# A nanobody against RNA 2'-phosphotransferase from Aeromonas veronii

Target sequence: MPPIALYHSTSPELARIILKDGLLPMGRQYVHLSIDIDTAIQVGRRKSNKPVLLQIETDGAMKNGTIFYRGNDIVWLANHISSEFIASHVQE

Starting nanobody, numbered sequentially along its chain: QVQLVESGGGLVQAGGSLRLSCAASGFIFSKNIMYWYRQAPGKEREWVAAINAGTGRTEYADSVKGRFTISRDNAKNTVYLQMNSLKPEDTAVYYCYVIVKGAYWGQGTQVTVSA

This is the structural model for those sequences.
């Protein structure tokens, strides 16, 4: 059972796409999700100087067909997540 | 405009109880995860509890598990933190928090637990 919330941090450009189209697998890779905000921010800085933090509401996502896998103590993996369960840390 | 207003803090003796409230407005409360955080003097803000929107599933930091209970009333757009068996180390400013097209914090409410 994943935590209530998981976090994804990425570039502003990718965040806009995710908030519109959902978090989808690219090729055959899973999405990397962090258990806490601080971990997500550090991961995002590896991809962008100004990362955008996204919150994933996991119970709704699972009811909608998302499958979560435990990666390690601080990381979870997912196949796909509908945008309706994703909220952005950044105001418009 | 998203607004979060905490209340219910105060001074209480160790072993006592307090119930915090957070009145929310400016977003669809019933569809959002609500959080409590706290910040003790000289320390970083730390997560305390979370409550899910749909199922009402709850999660707690280890330091408060079994003593604190988060709950919500969607009709009143309010999230609560019932704090029992309070200890001096629970002394902090308690903040309500939500992520809804931005991250929003309340102003905080002071909880002081005397020995």
């Amino acid at each position: 059972m994943p935590p209530i919330a998981l976090y994804h941090s990425t570039s502003p450009e990718l965040a806009r796409i995710i908030l519109k189209d959902g978090l989808l697998p690219m090729g055959r890779q899973y999405v990397h999700l962090s258990i806490d905000i601080d971990t997500a921010i550090q991961v995002g800085r590896r991809k962008s100087n100004k990362p955008v933090l996204l919150q994933i509401e996991t119970d709704g996502a699972m009811k909608n067909g998302t499958i979560f896998y435990r990666g390690n103590d601080i990381v979870w993996l997912a196949n796909h997540i509908s945008s309706e369960f994703i909220a952005s840390h950044v105001q418009e | 405009q998203v607004q979060l207003v905490e209340s219910g803090g105060g001074l209480v003796q160790a072993g006592g109880s307090l119930r915090l409230s957070c009145a929310a407005s400016g977003f669809i409360f019933s569809k959002n995860i609500m959080y409590w955080y706290r910040q003790a003097p000289g320390k970083e803000r730390e997560w305390v509890a979370a409550i899910n929107a749909g199922t009402g599933r709850t999660e707690y930091a280890d330091s408060v598990k079994g003593r604190f209970t988060i709950s919500r009333d969607n009709a009143k757009n309010t999230v609560y933190l019932q704090m029992n068996s309070l200890k001096p180390e629970d002394t902090a400013v308690y903040y309500c928090y939500v992520i809804v097209k931005g991250a929003y914090w309340g102003q905080g409410t002071q909880v002081t637990v005397s020995a």

All structures and binding effects described here, however plausible, come from computation rather than measurement.

## CDR2 at the target's Glu57 and Asp59

Trial 1 makes the substitution Asn52His in the binder's CDR2. Asn52 lies against the target's Ile4 and Asp59 and hydrogen-bonds to its Glu57 and Asp59. Computed binding goes down sharply, and the starting design remains the current lead. The variant cannot be placed reliably on the target. A compact amide suits these neighbouring carboxylates, and a bulkier ring probably cannot reproduce its hydrogen-bond geometry.

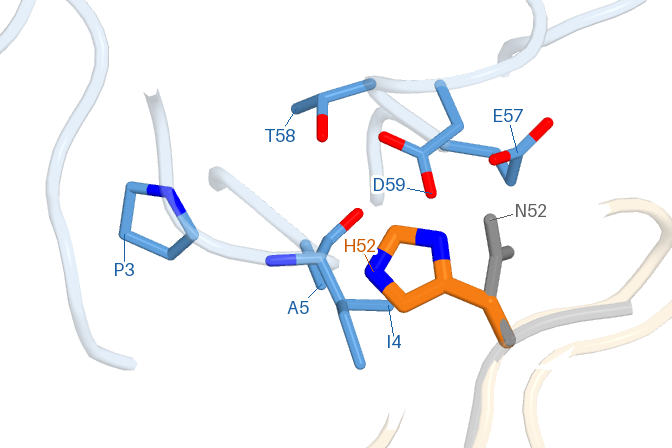
Asn52His overlaid on the earlier pose near the target's Ile4, Glu57 and Asp59, with the old side chain gray, the new one orange and target residues blue. The close-ups each come from a single predicted structure, whose polar contacts are dashed; the description keeps to bonds found in a majority of the models.

## CDR3 along the target's C-terminal stretch

Trial 2 tests Ala103Gln in CDR3, where the alanine rests on the target's His89 and shares a main-chain hydrogen bond with it. The variant outperforms the starting design in silico and becomes the current lead. Gln103 makes the same contacts, so they leave the gain unexplained, although the position evidently has room for a longer, polar side chain.

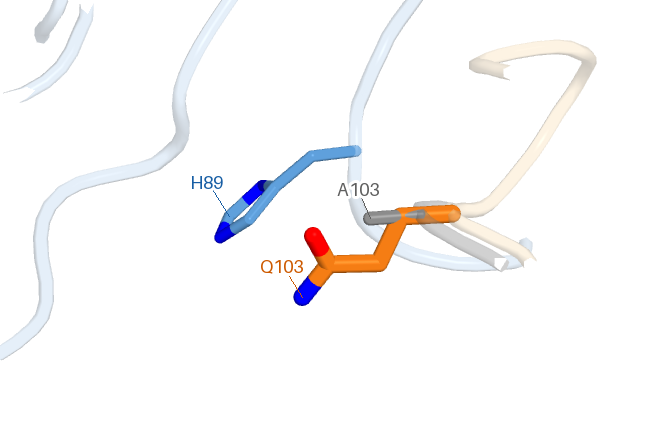
Ala103Gln beside the target's His89.

Next door, the binder's Gly102 pairs its backbone with that of the target's Ser88. Trial 3 introduces Gly102Leu, which is predicted to weaken binding greatly and is dropped. Leu102 touches the target's Val90, but the Ser88 bond disappears. So do the binder's hydrogen bonds from Gln103 to His89 and from Tyr104 to Gln91, along with its Asn52 packing on Asp59. A side chain here seems to push CDR3 out of alignment with the target's backbone.

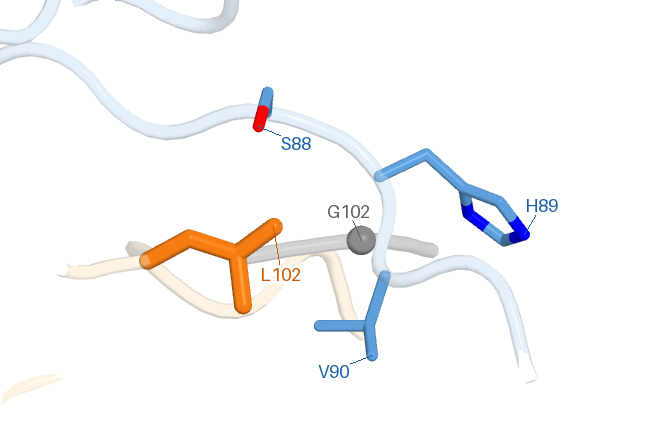
Gly102Leu near the target's Ser88, His89 and Val90, with the old binder overlaid on the new pose.

Trial 4 combines Ile99Val and Tyr104Trp in CDR3. Ile99 sits against the target's strand residues Gln55, Ala87 and Ser88, while Tyr104 both packs against and hydrogen-bonds to its Gln91. Computed binding goes up, and both substitutions enter the current lead. Val99 still meets Gln55 and Ala87 but exchanges Ser88 for His89, and Trp104 lies on Gln91 without the hydrogen bond. A snugger valine or a broader ring could be responsible, and this trial cannot separate them.

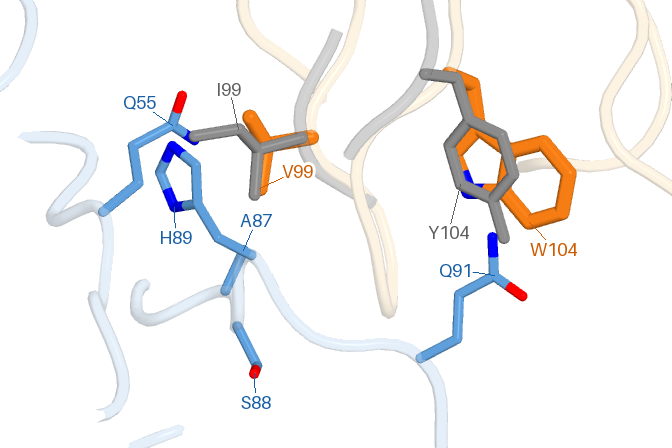
Ile99Val and Tyr104Trp with the target's Gln55, Ala87, Ser88, His89 and Gln91.

Trial 5 revisits the binder's Val99, now nestled against the target's Gln55, Ala87 and His89, with Val99Leu. This is expected to hurt considerably, so valine stays. Leucine keeps those partners and also reaches the target's Leu53 and Ser88. In CDR2, Thr55 gains packing on the target's Asp59, while Arg57 loses a hydrogen bond to the backbone of its Pro3. Since the equally large isoleucine is accommodated, shape probably matters: valine and isoleucine branch next to the backbone, whereas leucine carries its bulk farther out and may shift the binder.

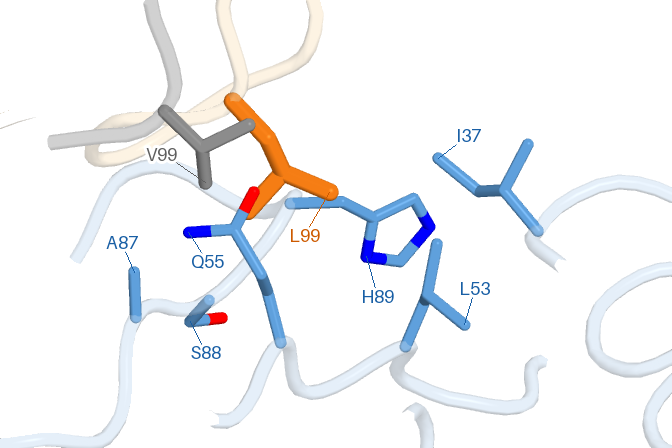
Val99Leu among the target's Leu53, Gln55, Ala87, Ser88 and His89.

## The target's N-terminus and the His89 region

Trial 6 pairs Arg57Ser in CDR2 with Tyr97Phe at the base of CDR3. Arg57 lies along the target's Met1 and Ile4, hydrogen-bonds to its Thr58 and to the backbone of Pro2 and Pro3, and forms a salt bridge with its Asp59. Tyr97 only grazes the target's His89. The variant underperforms badly in silico and is set aside, with no dependable model of the complex. Serine lacks arginine's reach and charge, making it the likelier cause, though neither substitution is tested alone.

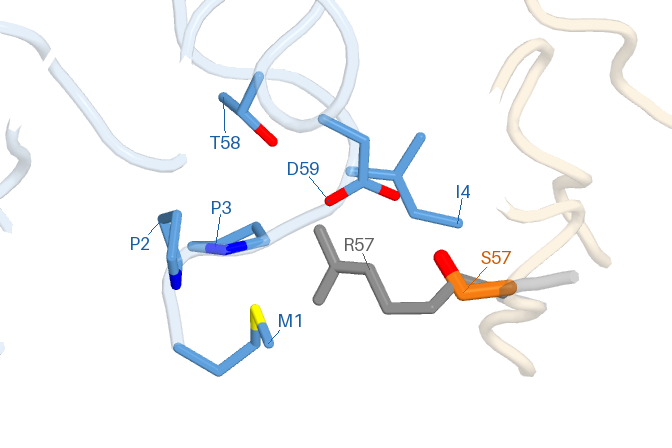
Arg57Ser overlaid on the earlier pose near the target's Met1, Pro2, Ile4 and Asp59.

In trial 7 the binder receives Thr58Ile and Val99Arg. Its Thr58, in CDR2, just brushes the target's Ile4, while Val99 contacts the target's Gln55, Ala87 and His89. The pair is predicted to be very harmful and is not kept. No clear binding mode emerges. A long, charged arginine may fit poorly in the space valine occupies, but the isoleucine could also contribute.

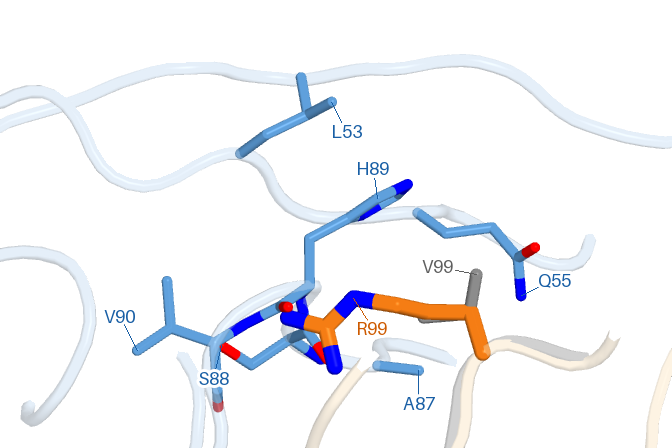
Val99Arg overlaid on the earlier pose near the target's Gln55, Ala87 and His89.

Trial 8 makes the CDR2 substitution Glu59Gly. The glutamate rests against the target's Pro3 and Ile4 and hydrogen-bonds to the Ile4 backbone. Computed binding goes down steeply, leaving the current lead unchanged and the variant's position uncertain. Glycine offers neither a packing surface nor a carboxylate to accept a backbone hydrogen bond, so the hold on the target's N-terminus probably loosens.

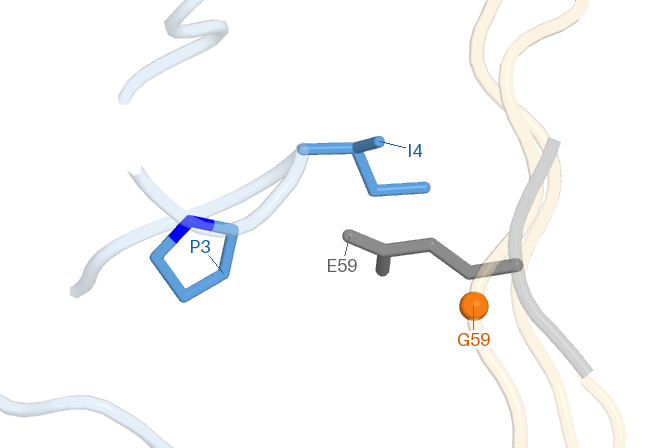
Glu59Gly beside the target's Pro3 and Ile4.

Trial 9 changes adjacent binder residues with Arg57Ala and Thr58Asp. Arg57 bridges the target's N-terminus and Asp59, whereas the threonine has only a glancing contact with the target's Ile4. Together they are predicted to weaken binding severely, and both are discarded. The complex cannot be modelled with confidence. Removing a positive charge while adding a negative one plausibly suits the target's acidic Glu57 and Asp59 poorly, although the share of each substitution is unknown.

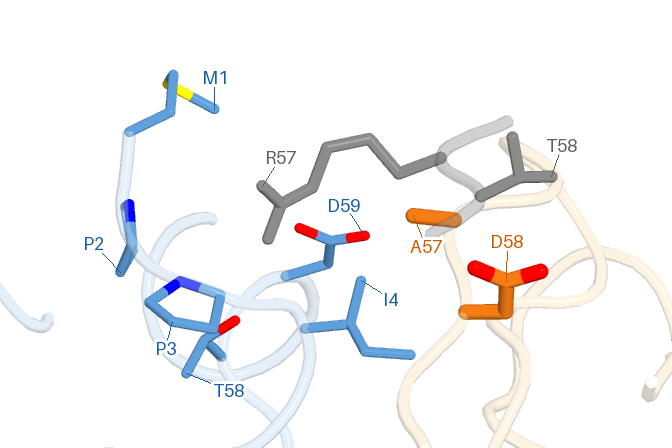
Arg57Ala and Thr58Asp near the target's Met1, Pro2, Pro3, Ile4 and Asp59.

Trial 10 places phenylalanine at both ends of the interface, through Arg57Phe and Trp104Phe. The binder's Arg57 holds the target's N-terminus and Asp59, and its Trp104 covers the target's Gln91. This combination is expected to hurt a great deal and is not carried forward. It yields no trustworthy pose. Phe57 could supply bulk but no salt bridge or side-chain hydrogen bonds, and Phe104 offers a smaller ring, so either may be at fault.

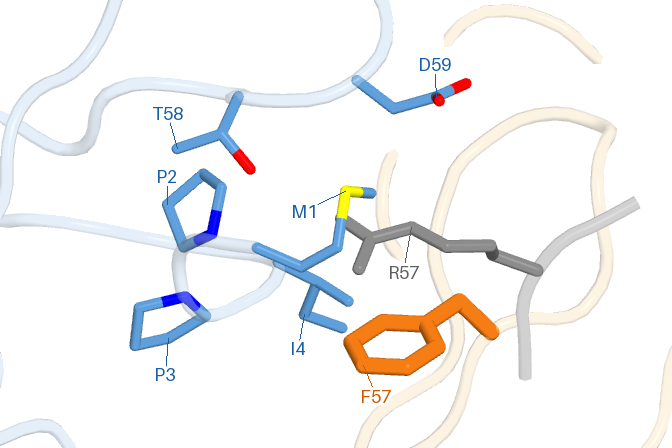
Arg57Phe near the target's Met1, Pro2, Ile4 and Asp59.

## CDR3 at the target's Ser88 and His89

Trial 11 tests Tyr97Lys, replacing a binder residue that makes only marginal contact with the target's His89. The substitution is predicted to be helpful and joins the current lead. Lys97 hydrogen-bonds to His89. Elsewhere in the binder, Tyr35 now packs against the target's Gln55, and the Gln103 backbone gains a hydrogen bond to its Gln91. The flexible lysine probably reaches the histidine as the rigid tyrosine cannot, letting neighbouring residues settle closer.

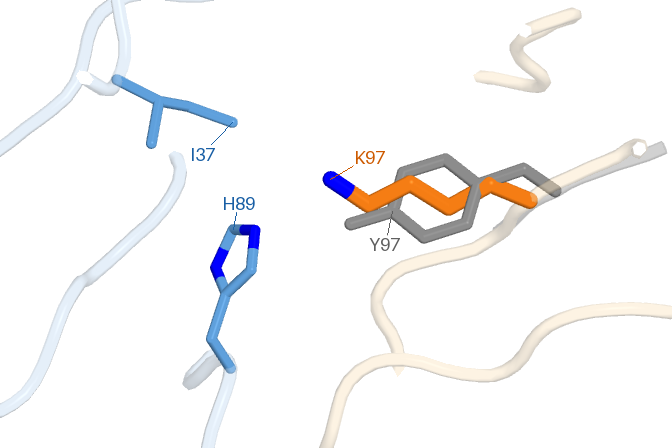
Tyr97Lys near the target's Ile37 and His89.

Trial 12 tries Gly102Leu in this new background, where the binder's glycine still pairs with the backbone of the target's Ser88. The variant falls far short of the current lead in silico, and glycine is retained. Leu102 hardly reaches Ser88. The binder's Gln103 loses its backbone bonds to the target's His89 and Gln91, gaining a different hydrogen bond to Gln91, and Trp104 no longer packs there. As in trial 3, leucine appears to disrupt the alignment of the whole segment.

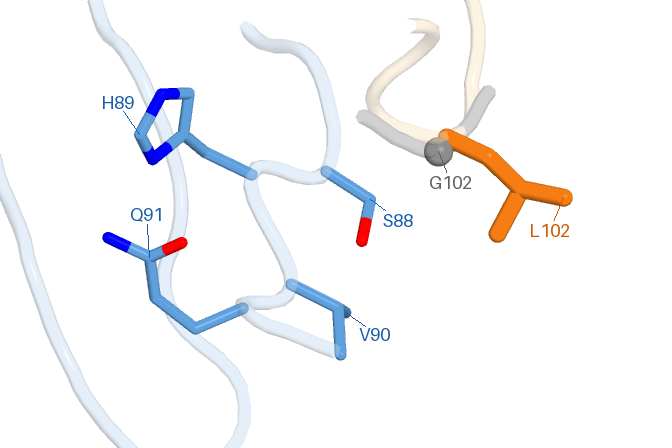
Gly102Leu near the target's Ser88, His89, Val90 and Gln91.

## Around the target's Ile4, Gln55 and Gln91

Trial 13 returns to the binder's Glu59, which touches the target's Pro3 and hydrogen-bonds to its Ile4 backbone, with Glu59Tyr. The substitution is predicted to be strongly harmful and is rejected. No well-defined complex results. A ring might seem a good partner for proline, but tyrosine probably cannot put a hydrogen-bond acceptor where the carboxylate sits.

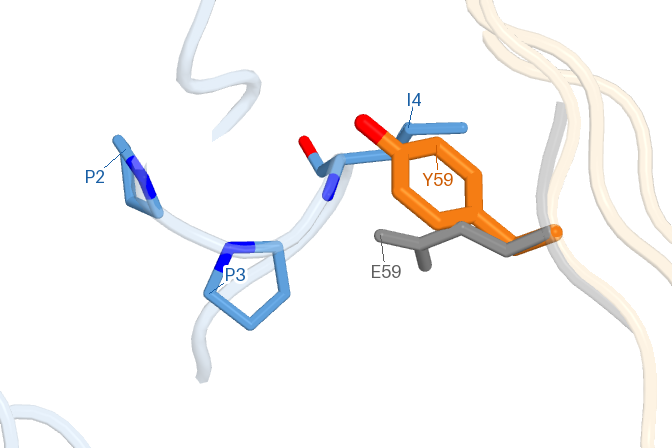
Glu59Tyr overlaid on the earlier pose beside the target's Pro2, Pro3 and Ile4.

Trial 14 applies Val99Pro and Trp104Tyr to CDR3. Val99 packs against the target's Gln55, Ala87 and His89, and Trp104 against its Gln91. Computed binding goes down by a wide margin, so neither is kept, and the variant's placement is unresolved. Tyr104 is compatible with binding in earlier models, which casts suspicion on the proline. Its constrained backbone could distort CDR3, though this trial does not isolate it.

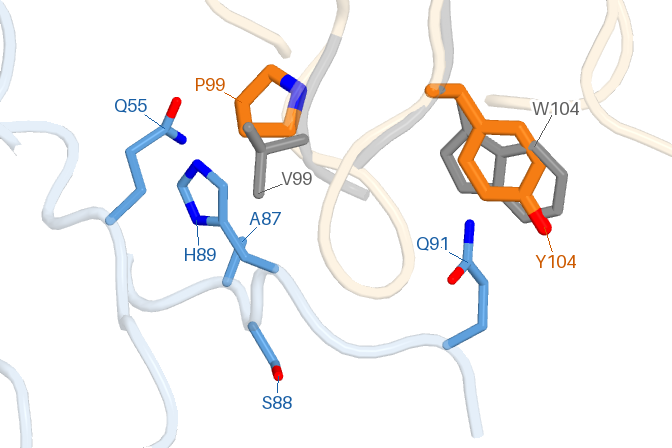
Val99Pro and Trp104Tyr overlaid on the earlier pose near the target's Gln55, Ala87, His89 and Gln91.

Trial 15 brings together Arg57His and Val99Ala. In the current lead, Arg57 lies on the target's Met1 and Ile4, hydrogen-bonds to its Pro2 backbone and pairs with its Asp59. Val99 contacts the target's Gln55, Ala87 and His89. The variant underperforms heavily in silico and is dropped, without a reliable pose. Histidine is shorter than arginine and mostly neutral, while alanine fills less space than valine, so both regions may suffer.

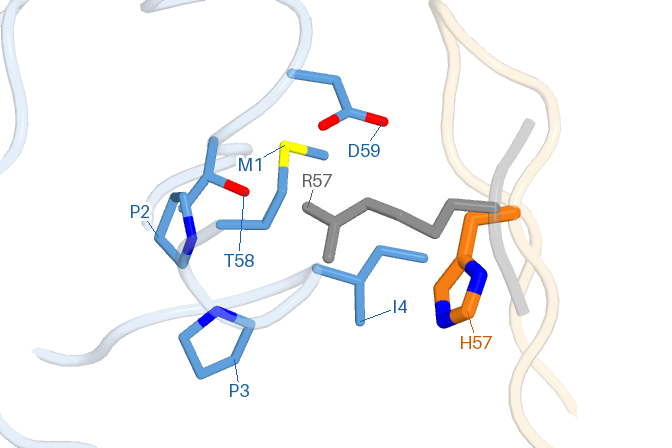
Arg57His near the target's Met1, Pro2, Ile4 and Asp59.

Trial 16 makes Glu59Trp, at the binder residue that packs on the target's Pro3 and Ile4 and bonds to the Ile4 backbone. Binding is predicted to weaken drastically, and glutamate stays. The arrangement of the complex is again uncertain. With glycine, tyrosine and tryptophan all faring poorly, the common cause is likely the missing carboxylate rather than size alone.

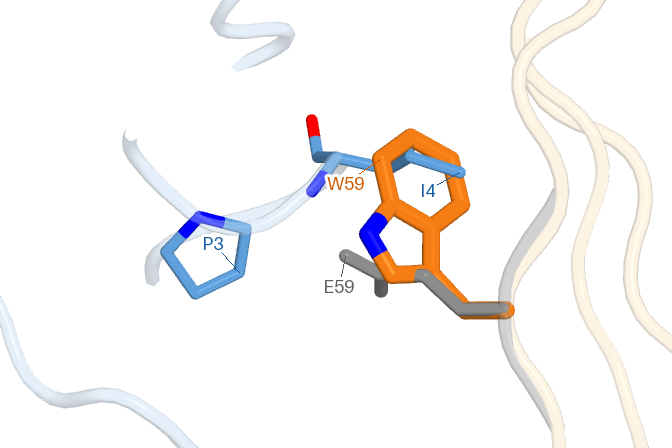
Glu59Trp overlaid on the earlier pose beside the target's Pro3 and Ile4.

Trial 17 combines Ile33Leu in CDR1 with Glu59Lys in CDR2. Ile33 is surrounded by the target's Ile4, Ala5, Gln55 and Glu57, and the binder's Glu59 holds the target's Pro3 and Ile4. The pair is expected to hurt substantially and is not adopted. No convincing pose is found. Lysine cannot accept the backbone hydrogen bond, which fits the other results at position 59, so the effect of leucine's different branching remains unknown.

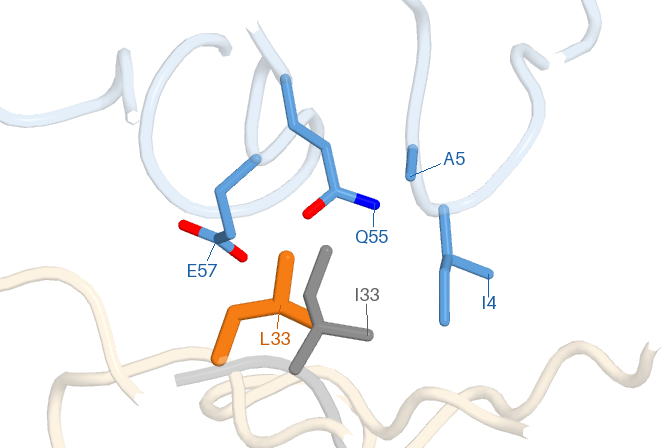
Ile33Leu among the target's Ile4, Ala5, Gln55 and Glu57.

Trial 18 tests Trp104Lys, where the binder's tryptophan lies against the target's Gln91. Computed binding goes down, though less steeply than in the preceding trial, and tryptophan is kept. Lys104 hydrogen-bonds to Gln91 instead of packing on it, and the binder's Asn52 loses its hydrogen bond to the target's Glu57. An exposed polar contact, competing with water, probably does not make up for a broad aromatic surface.

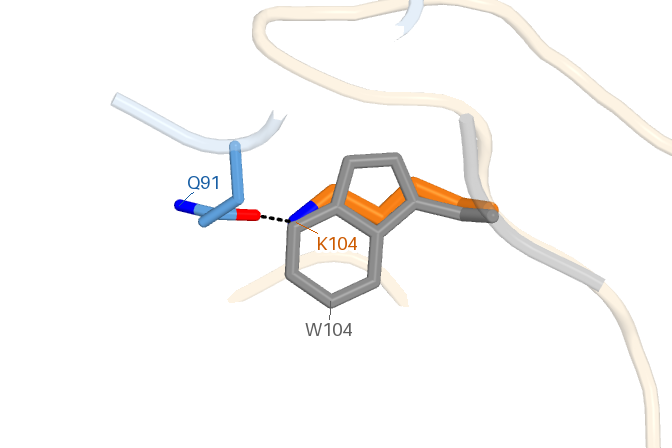
Trp104Lys beside the target's Gln91.

Trial 19 makes Ile33Ala, at the CDR1 residue packed among the target's Ile4, Ala5, Gln55 and Glu57. The substitution is predicted to be highly harmful, and the current lead stands. The variant finds no dependable position on the target. A lone methyl group probably leaves a gap where isoleucine spans the target's N-terminal segment and the neighbouring strand.

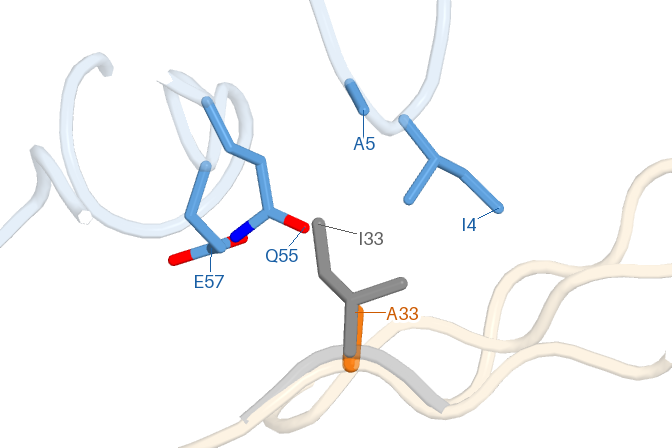
Ile33Ala overlaid on the earlier pose among the target's Ile4, Ala5, Gln55 and Glu57.

## The interface as a whole

The best design is the one from trial 11, carrying Tyr97Lys, Ile99Val, Ala103Gln and Tyr104Trp, all in CDR3. It far outperforms the starting nanobody in silico, and its interface is modelled with confidence.

Final sequence: QVQLVESGGGLVQAGGSLRLSCAASGFIFSKNIMYWYRQAPGKEREWVAAINAGTGRTEYADSVKGRFTISRDNAKNTVYLQMNSLKPEDTAVYYCKVVVKGQWWGQGTQVTVSA

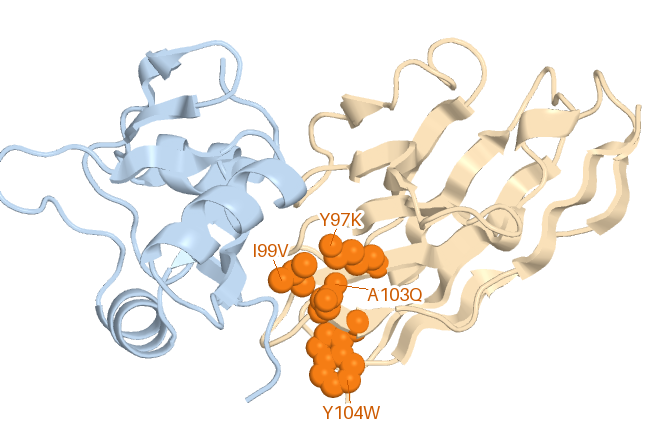
The whole final complex, with the target pale blue, the binder pale orange and the side chains that differ from the start as orange spheres.

Around the target's N-terminus and its acidic Glu57 and Asp59, the predictions favor keeping the binder's original residues: a bulky aliphatic Ile33, a compact amide at Asn52 and a carboxylate at Glu59 for the Ile4 backbone. The long, positive Arg57 also appears important, although it is never changed alone. The binder's Tyr35, left untested, hydrogen-bonds to the target's Tyr7 and Gln55.

Along the target's C-terminal stretch, the predictions favor a CDR3 that pairs backbone to backbone through Gly102 and Gln103. They also favor a flexible hydrogen-bond donor at binder position 97 for His89, a compact β-branched residue at 99 against Gln55 and Ala87, and a broad aromatic ring at 104 over Gln91.

The changes they disfavor in the binder are shrinking Ile33, putting histidine at 52, removing the carboxylate at 59, placing leucine at 99 or 102, and trading the ring at 104 for lysine. On this target, extra contacts are not expected to help if they disturb the backbone hydrogen bonds that align the two proteins.